Substitutions in a minibinder against bacterial D-aminoacyl-tRNA deacylase

The target is a bacterial D-aminoacyl-tRNA deacylase: MRVVIQRVRSARVDVEGHTVSSIDAGMLVLVGVARGDTDEDVSYIANKIAHLRVFNDDDGRLNASIMDSDGEVLLVSQFTLLADTRRGRRPSFGSAEAPDIAALRVESLKRALVAFGIRVRSGQFQANMDVALVNCGPVTIVIDSKEKEQPRRQKTSSFSDEVA

The starting binder has 84 residues: DNIYKILELAFRRDYSLLKEAFKENGKFDFDEVLKAFKKIAKSKDSSEDEKDAVFFLGAFLLDRLDLTDSQKKEIIKVKKAIIQ

Predicted structure:
């Protein structure tokens, strides 16, 4: 599962000229579901989103999470995040999950974020969506759940703030 | 096995205990589990927490168990009904 996280002052999704979903301050999260993703990948991504320190504290440092800022998440399915551009001029999406299964997986991510107490809004799956946002910072972060299977290069401290 | 105990584990996202409960694919009664899923998904009296637990447990079964295509279809149908 690959996500692009953008810190926003506002974001919305329009379908056929109508706003179907909007948030004020928070995160826009674009989600690409890969073939072979499980709800363990969903849990990894949800935990990263919930604890990611990309909001400013009182000192202006990136030291607050979405939960600390009381912001909302706007969740938008975007299978094109899984584009393979290495072959030919046209991108290929062979690693992208089938649409019906991808929709259920995005719903799993929404439910996992709500379980953290995060307010989550979503776009319309399989619709042509116009996504409008004001990236605040800018702050843009890419996370791929495949990294849960790889050792980190830097060791974390021995403090008990490690997340399982 | 007690489906309500398993649904409590699913509500908490307790992967380790769910994996232990299902480590032998042939030891659970799929038809009884599916019957409970259908009842919760279609009931007006079921809580959002119960529906969430069914949605998650359905995904866990699809991801972890060697289900038949018919069994997979039934679980997917239940999950779609919950989000409608």
């Amino acid at each position: 599962m690959r996500v692009v996280i953008q810190r926003v002052r506002s974001a919305r999704v329009d379908v056929e000229g109508h706003t179907v979903s909007s948030i004020d301050a928070g995160m826009l999260v674009l989600v690409g579901v890969a073939r072979g993703d499980t709800d363990e990948d969903v849990s990894y991504i949800a935990n990263k989103i919930a604890h990611l320190r990309v909001f400013n504290d009182d000192d202006g440092r990136l030291n607050a999470s979405i939960m600390d800022s009381d912001g909302e998440v706007l969740l938008v399915s975007q299978f094109t995040l899984l584009a393979d551009t290495r072959r030919g001029r046209r991108p290929s999406f062979g690693s992208a999950e089938a649409p019906d299964i991808a929709a259920l997986r995005v719903e799993s991510l929404k439910r996992a974020l709500v379980a953290f107490g995060i307010r989550v809004r979503s776009g319309q799956f399989q619709a042509n969506m116009d996504v409008a946002l004001v990236n605040c910072g800018p702050v843009t972060i890419v996370i791929d759940s495949k990294e849960k299977e790889q050792p980190r290069r830097q060791k974390t401290s021995s403090f008990s703030d490690e997340v399982a | 096995d007690n489906i309500y105990k398993i649904l409590e584990l699913a509500f908490r996202r307790d992967y380790s205990l769910l994996k232990e409960a299902f480590k032998e694919n042939g030891k659970f009664d799929f038809d009884e589990v599916l019957k409970a899923f259908k009842k919760i998904a279609k009931s007006k009296d079921s809580s959002e927490d119960e529906k969430d637990a069914v949605f998650f447990l359905g995904a866990f079964l699809l991801d972890r168990l060697d289900l038949t295509d018919s069994q997979k279809k039934e679980i997917i149908k239940v999950k779609k009904a919950i989000i409608q």

The site is mostly helical. On the target, T38, D39 and E40 form an acidic edge, I101 and L104 offer a hydrophobic patch, and D100, R105, E107 and R111 add charges around it. The binder meets the acidic edge with Y15, K19, D63 and R64, and covers the patch with F55 from helix 4 and I76 from helix 5. All structures and outcomes here are model predictions, untested by experiment. Each variant is built on the current lead, initially the starting design, and compared with it.

D63Q is predicted to weaken binding to the target greatly. Binder D63, on helix 4, rests against target T38, hydrogen bonds to the backbone of D39 and forms a salt bridge with R105. With glutamine, the binder has no reliable placement. The charge pairing probably matters more than any repulsion from the nearby target D39.

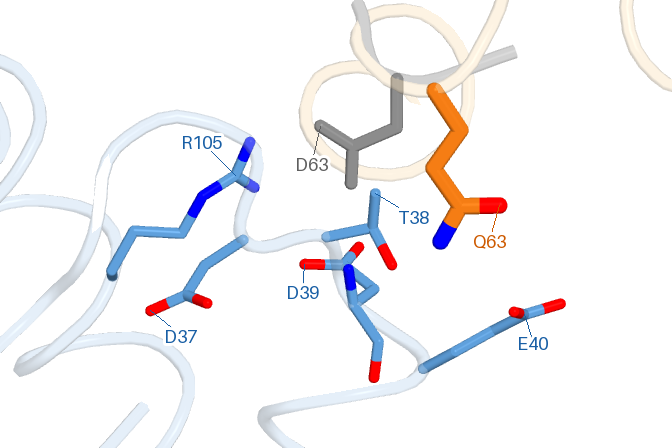
D63Q near target D37, T38, D39, E40 and R105, with the old side chain gray, the new one orange and target residues blue. These views use one predicted model apiece and draw its polar contacts as dashes; the description keeps to bonds found in a majority of the models.

Y15F+A59M likely makes the design a much looser binder than the current lead. Y15, on binder helix 2, lies against target D39 and E40, while A59 on helix 4 only grazes D39 and R105. The variant removes a hydroxyl and adds bulk, but its docking is uncertain and the two effects cannot be separated.

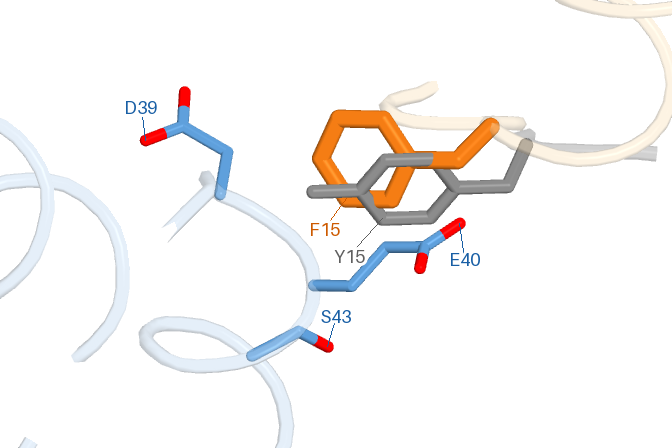
Y15F beside target D39, E40 and S43.

Introducing K51R+F56R into helix 4 sharply lowers the binder's predicted affinity. K51 has no steady partner, and F56 only brushes target D39. No dependable complex emerges, and these sparse contacts do not explain the loss.

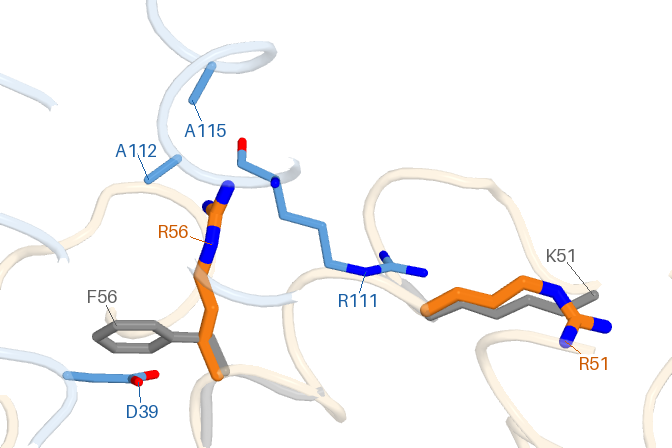
K51R+F56R laid onto the earlier design's pose, with target D39, R111, A112 and A115.

Owing to D63Y, the modelled complex weakens greatly, leaving the binder's position unresolved. Like glutamine, tyrosine cannot form the salt bridge to target R105. Two quite different neutral replacements now suggest that this spot suits a short, acidic side chain.

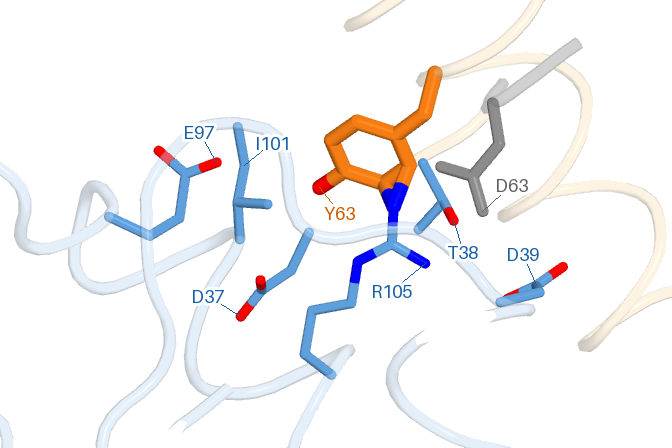
D63Y among target D37, T38, D39, E97, I101 and R105.

The K80A substitution severely compromises predicted affinity. K80, on binder helix 5, leans on target D100 and forms a salt bridge with it, whereas the alanine variant has no convincing docked arrangement. Alanine gives up both charge and reach, and either could matter.

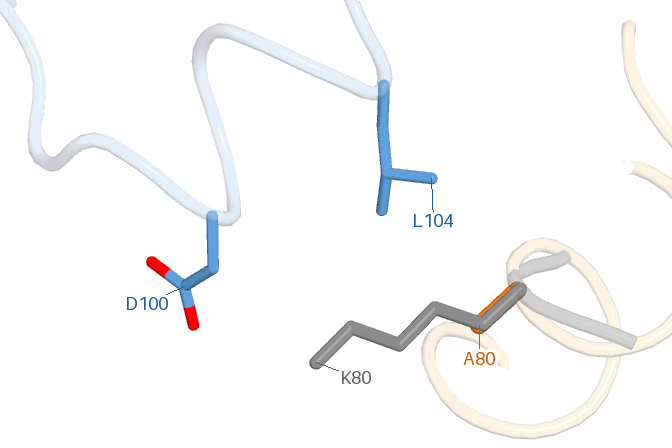
K80A with target D100 and L104.

If A36P+F56D is applied to the binder, binding is expected to drop steeply. Binder A36, in helix 3, makes no lasting target contact, F56 makes only a marginal one, and the variant cannot be placed reliably. Proline may disrupt its helix, or aspartate may be repelled by target D39, but neither substitution is tested alone.

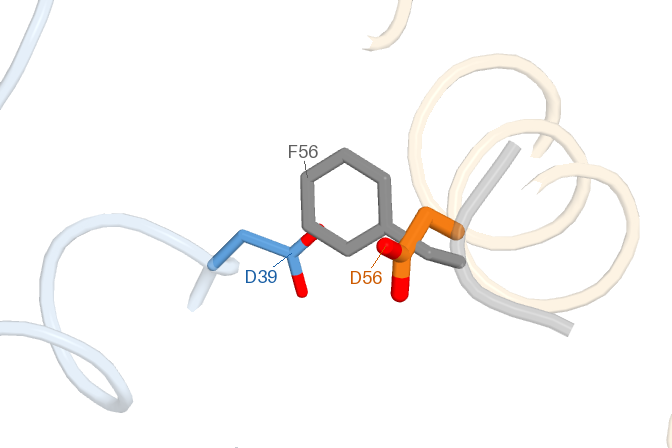
F56D next to target D39.

I82E greatly weakens computed binding. I82, on binder helix 5, just reaches target R111, so glutamate might seem a natural partner, yet the variant finds no well-defined binding mode. So faint an original contact does not account for the result. The starting design remains the current lead.

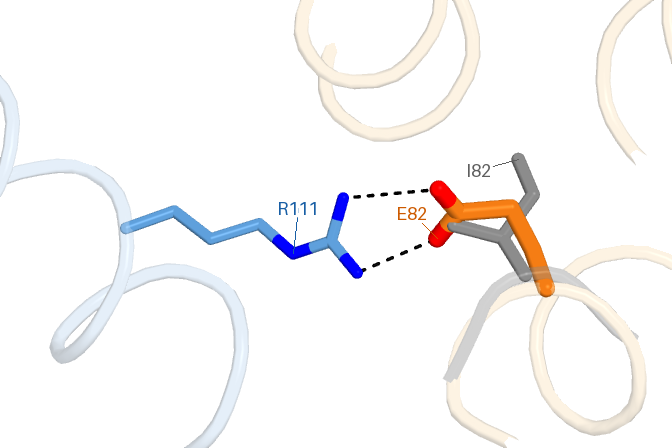
I82E next to target R111.

D52T+K79L likely makes the design a far tighter binder. On helix 4, D52 forms a salt bridge with target R111, and T52 replaces this with a hydrogen bond and packing against the same arginine. On helix 5, K79 skims target L104 and S108, whereas L79 settles against L104, a sensible match of nonpolar surfaces. Elsewhere, binder E48 picks up a salt bridge to target R111, Y15 gains contact with target S43, and F56 with target S108. Closer packing plausibly explains the gain, though neither substitution can take sole credit. This variant becomes the current lead.

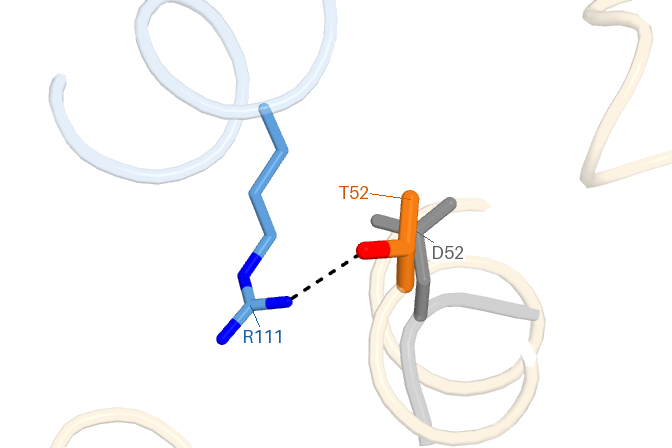
D52T with target R111.

Introducing K51R+L79F lowers predicted affinity. Binder position 51 hardly reaches target R111 with either side chain, and F79 contacts target L104 as leucine does. However, binder R13, F56 and I76 lose their packing against target A112, S108 and I101, respectively. The larger ring may shift how the binder sits, although R51 could contribute. The current lead keeps K51 and L79.

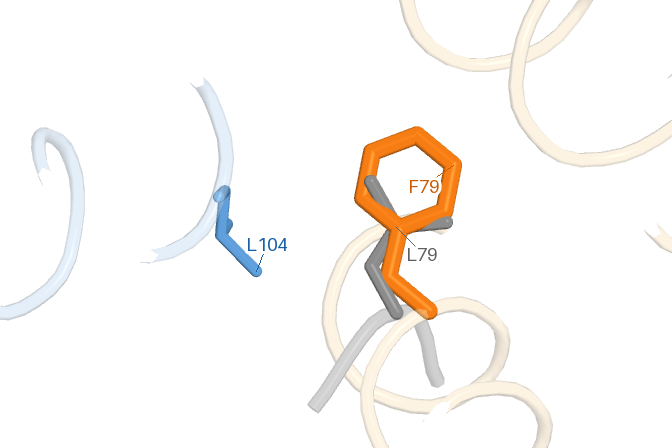
L79F against target L104.

Owing to A59M, the modelled complex strengthens. In the current lead, A59 on helix 4 sits against target D39, while methionine extends to target L104 and R105. Its flexible, nonpolar chain probably fills space that alanine leaves open, outweighing the loss of binder Y15's hydrogen bond to the target D39 backbone and its packing against E40 and S43. This casts suspicion on Y15F in the earlier pair, though the background also differs. A59M is carried forward.

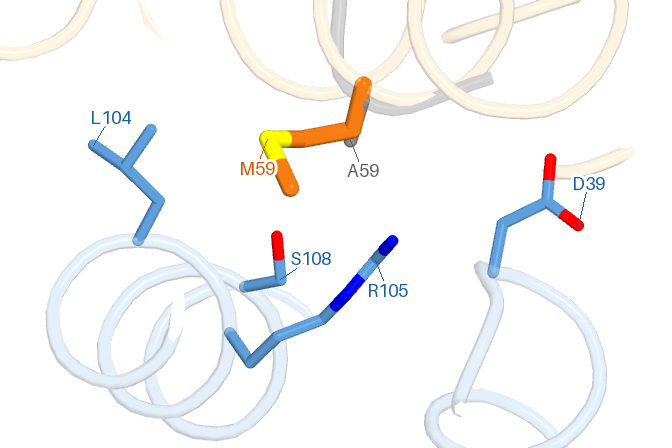
A59M among target D39, L104, R105 and S108.

The R64H+K80L pair leaves predicted affinity about the same. Binder R64, in a loop, forms salt bridges with target D39 and E40, and histidine offers a hydrogen bond to D39 instead. L80 trades the salt bridge with target D100 for packing against L104, and binder D63 gains packing against target D39. Set beside K80A, this suggests that position 80 can do without its charge if it still reaches the target, though the two substitutions may offset each other. Neither is kept.

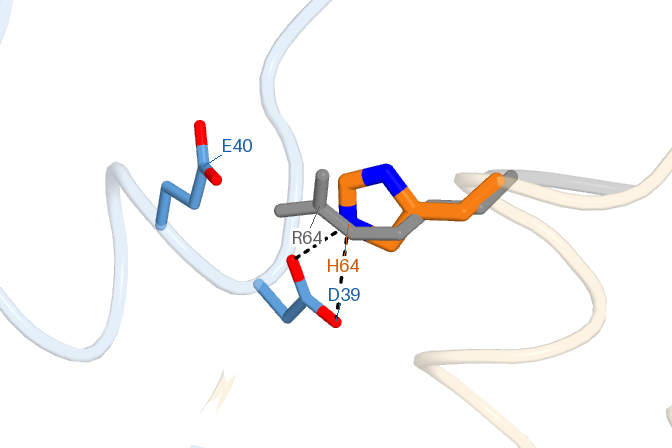
R64H beside target D39 and E40.

If F60H+I82E is applied, binding is expected to fall a long way. Position 60, on binder helix 4, only grazes target D39 before and after. E82 does form a salt bridge with target R111 here, but binder R13 loses its packing against target A112, Y15 its packing against target D39, and K19 its salt bridge with target E40. A new ion pair can evidently come with larger losses elsewhere. The result agrees with I82E alone, without clearing F60H.

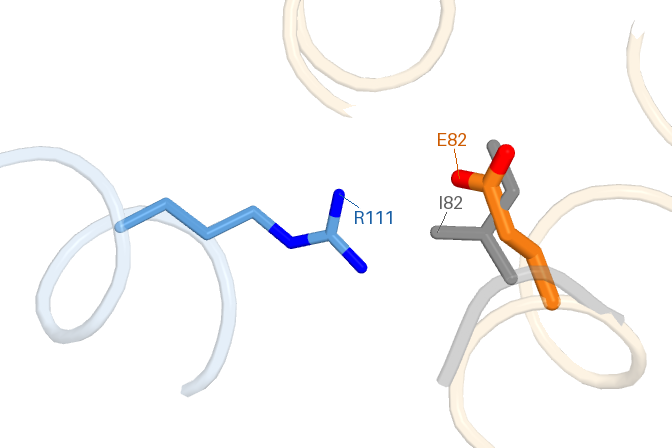
I82E with target R111.

T52W+D63Y is predicted to weaken binding drastically, and no trustworthy geometry remains. The pair replaces both the threonine that hydrogen bonds to target R111 and the aspartate that pairs with target R105. D63Y is already damaging alone in the starting design, so this says little about tryptophan at binder position 52.

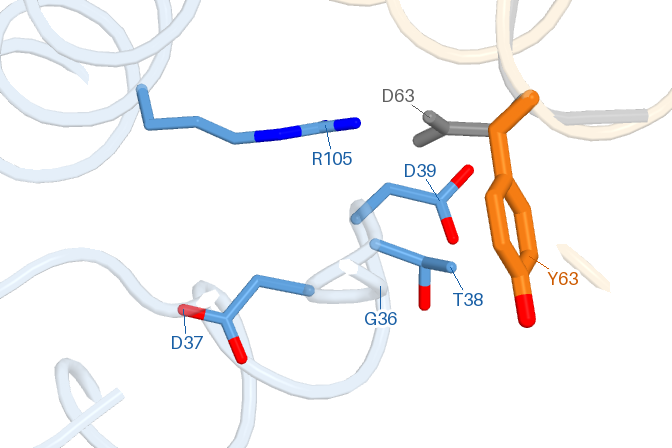
D63Y laid onto the earlier design's pose, with target G36, D37, T38, D39 and R105.

F55P+I76F likely gives a much looser binder. Binder F55 spans target L104, E107, S108 and R111, while I76 covers target I101 and L104. The variant's contacts cannot be assigned with confidence. Proline removes a central aromatic ring and probably distorts helix 4, although the extra bulk at 76 may also hurt.

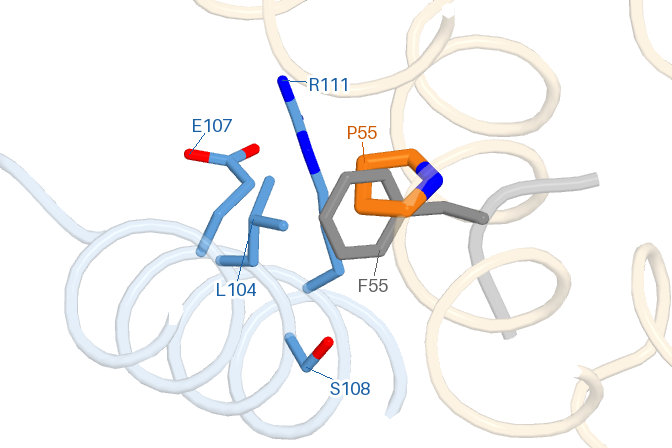
F55P with target L104, E107, S108 and R111.

Introducing N25M+I76L raises the binder's predicted affinity. Position 25, in a binder loop, has no stable target contact before or after. On helix 5, L76 keeps isoleucine's contact with target I101 but drops L104. Binder Y15 recovers its hydrogen bond to the target D39 backbone and its packing against E40 and S43, while binder E48 and R64 lose their salt bridges. A small reseating of the binder may be responsible, but these mixed changes do not clearly explain the gain or single out either substitution. Both are kept.

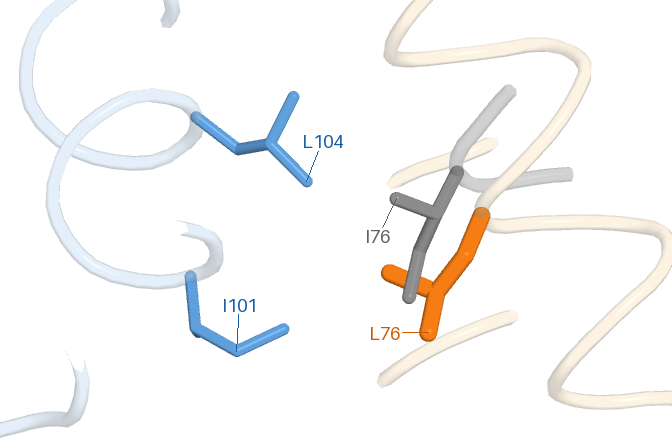
I76L beside target I101 and L104.

The best design overall carries N25M+D52T+A59M+I76L+K79L, has a confidently modelled interface and is predicted to bind far better than the start: DNIYKILELAFRRDYSLLKEAFKEMGKFDFDEVLKAFKKIAKSKDSSEDEKTAVFFLGMFLLDRLDLTDSQKKEILKVLKAIIQ

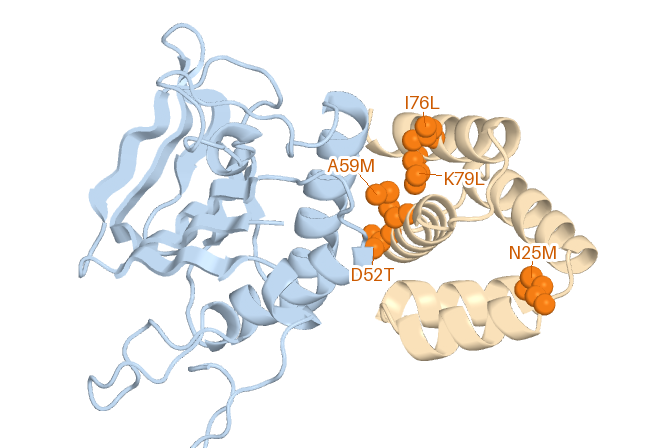
The whole final complex, with the target pale blue, the binder pale orange and side chains that differ from the start as orange spheres.

For this target, the predictions favor a nonpolar binder face over I101, L104 and the neighboring helical surface. F55 and F56 supply aromatic rings, and M59, L76, L79 and I83 supply the surrounding packing. Polar contacts frame that face. The best supported is a short acid at binder position 63, engaging target R105 and the D39 backbone. Binder Y15 and K19 hold the acidic edge, T52 offers a small hydrogen-bonding partner to target R111, and position 80 appears to need a side chain long enough to reach the target.

The predictions argue against glutamine or tyrosine at binder position 63, alanine at 80 and glutamate at 82. With less certainty, because they appear only in pairs, they also disfavor charge at 56, phenylalanine at 15, 76 or 79, and proline within the helices. Salt bridges from binder E48 and R64 seem dispensable, so the favored design keeps D63 and fits the hydrophobic patch closely.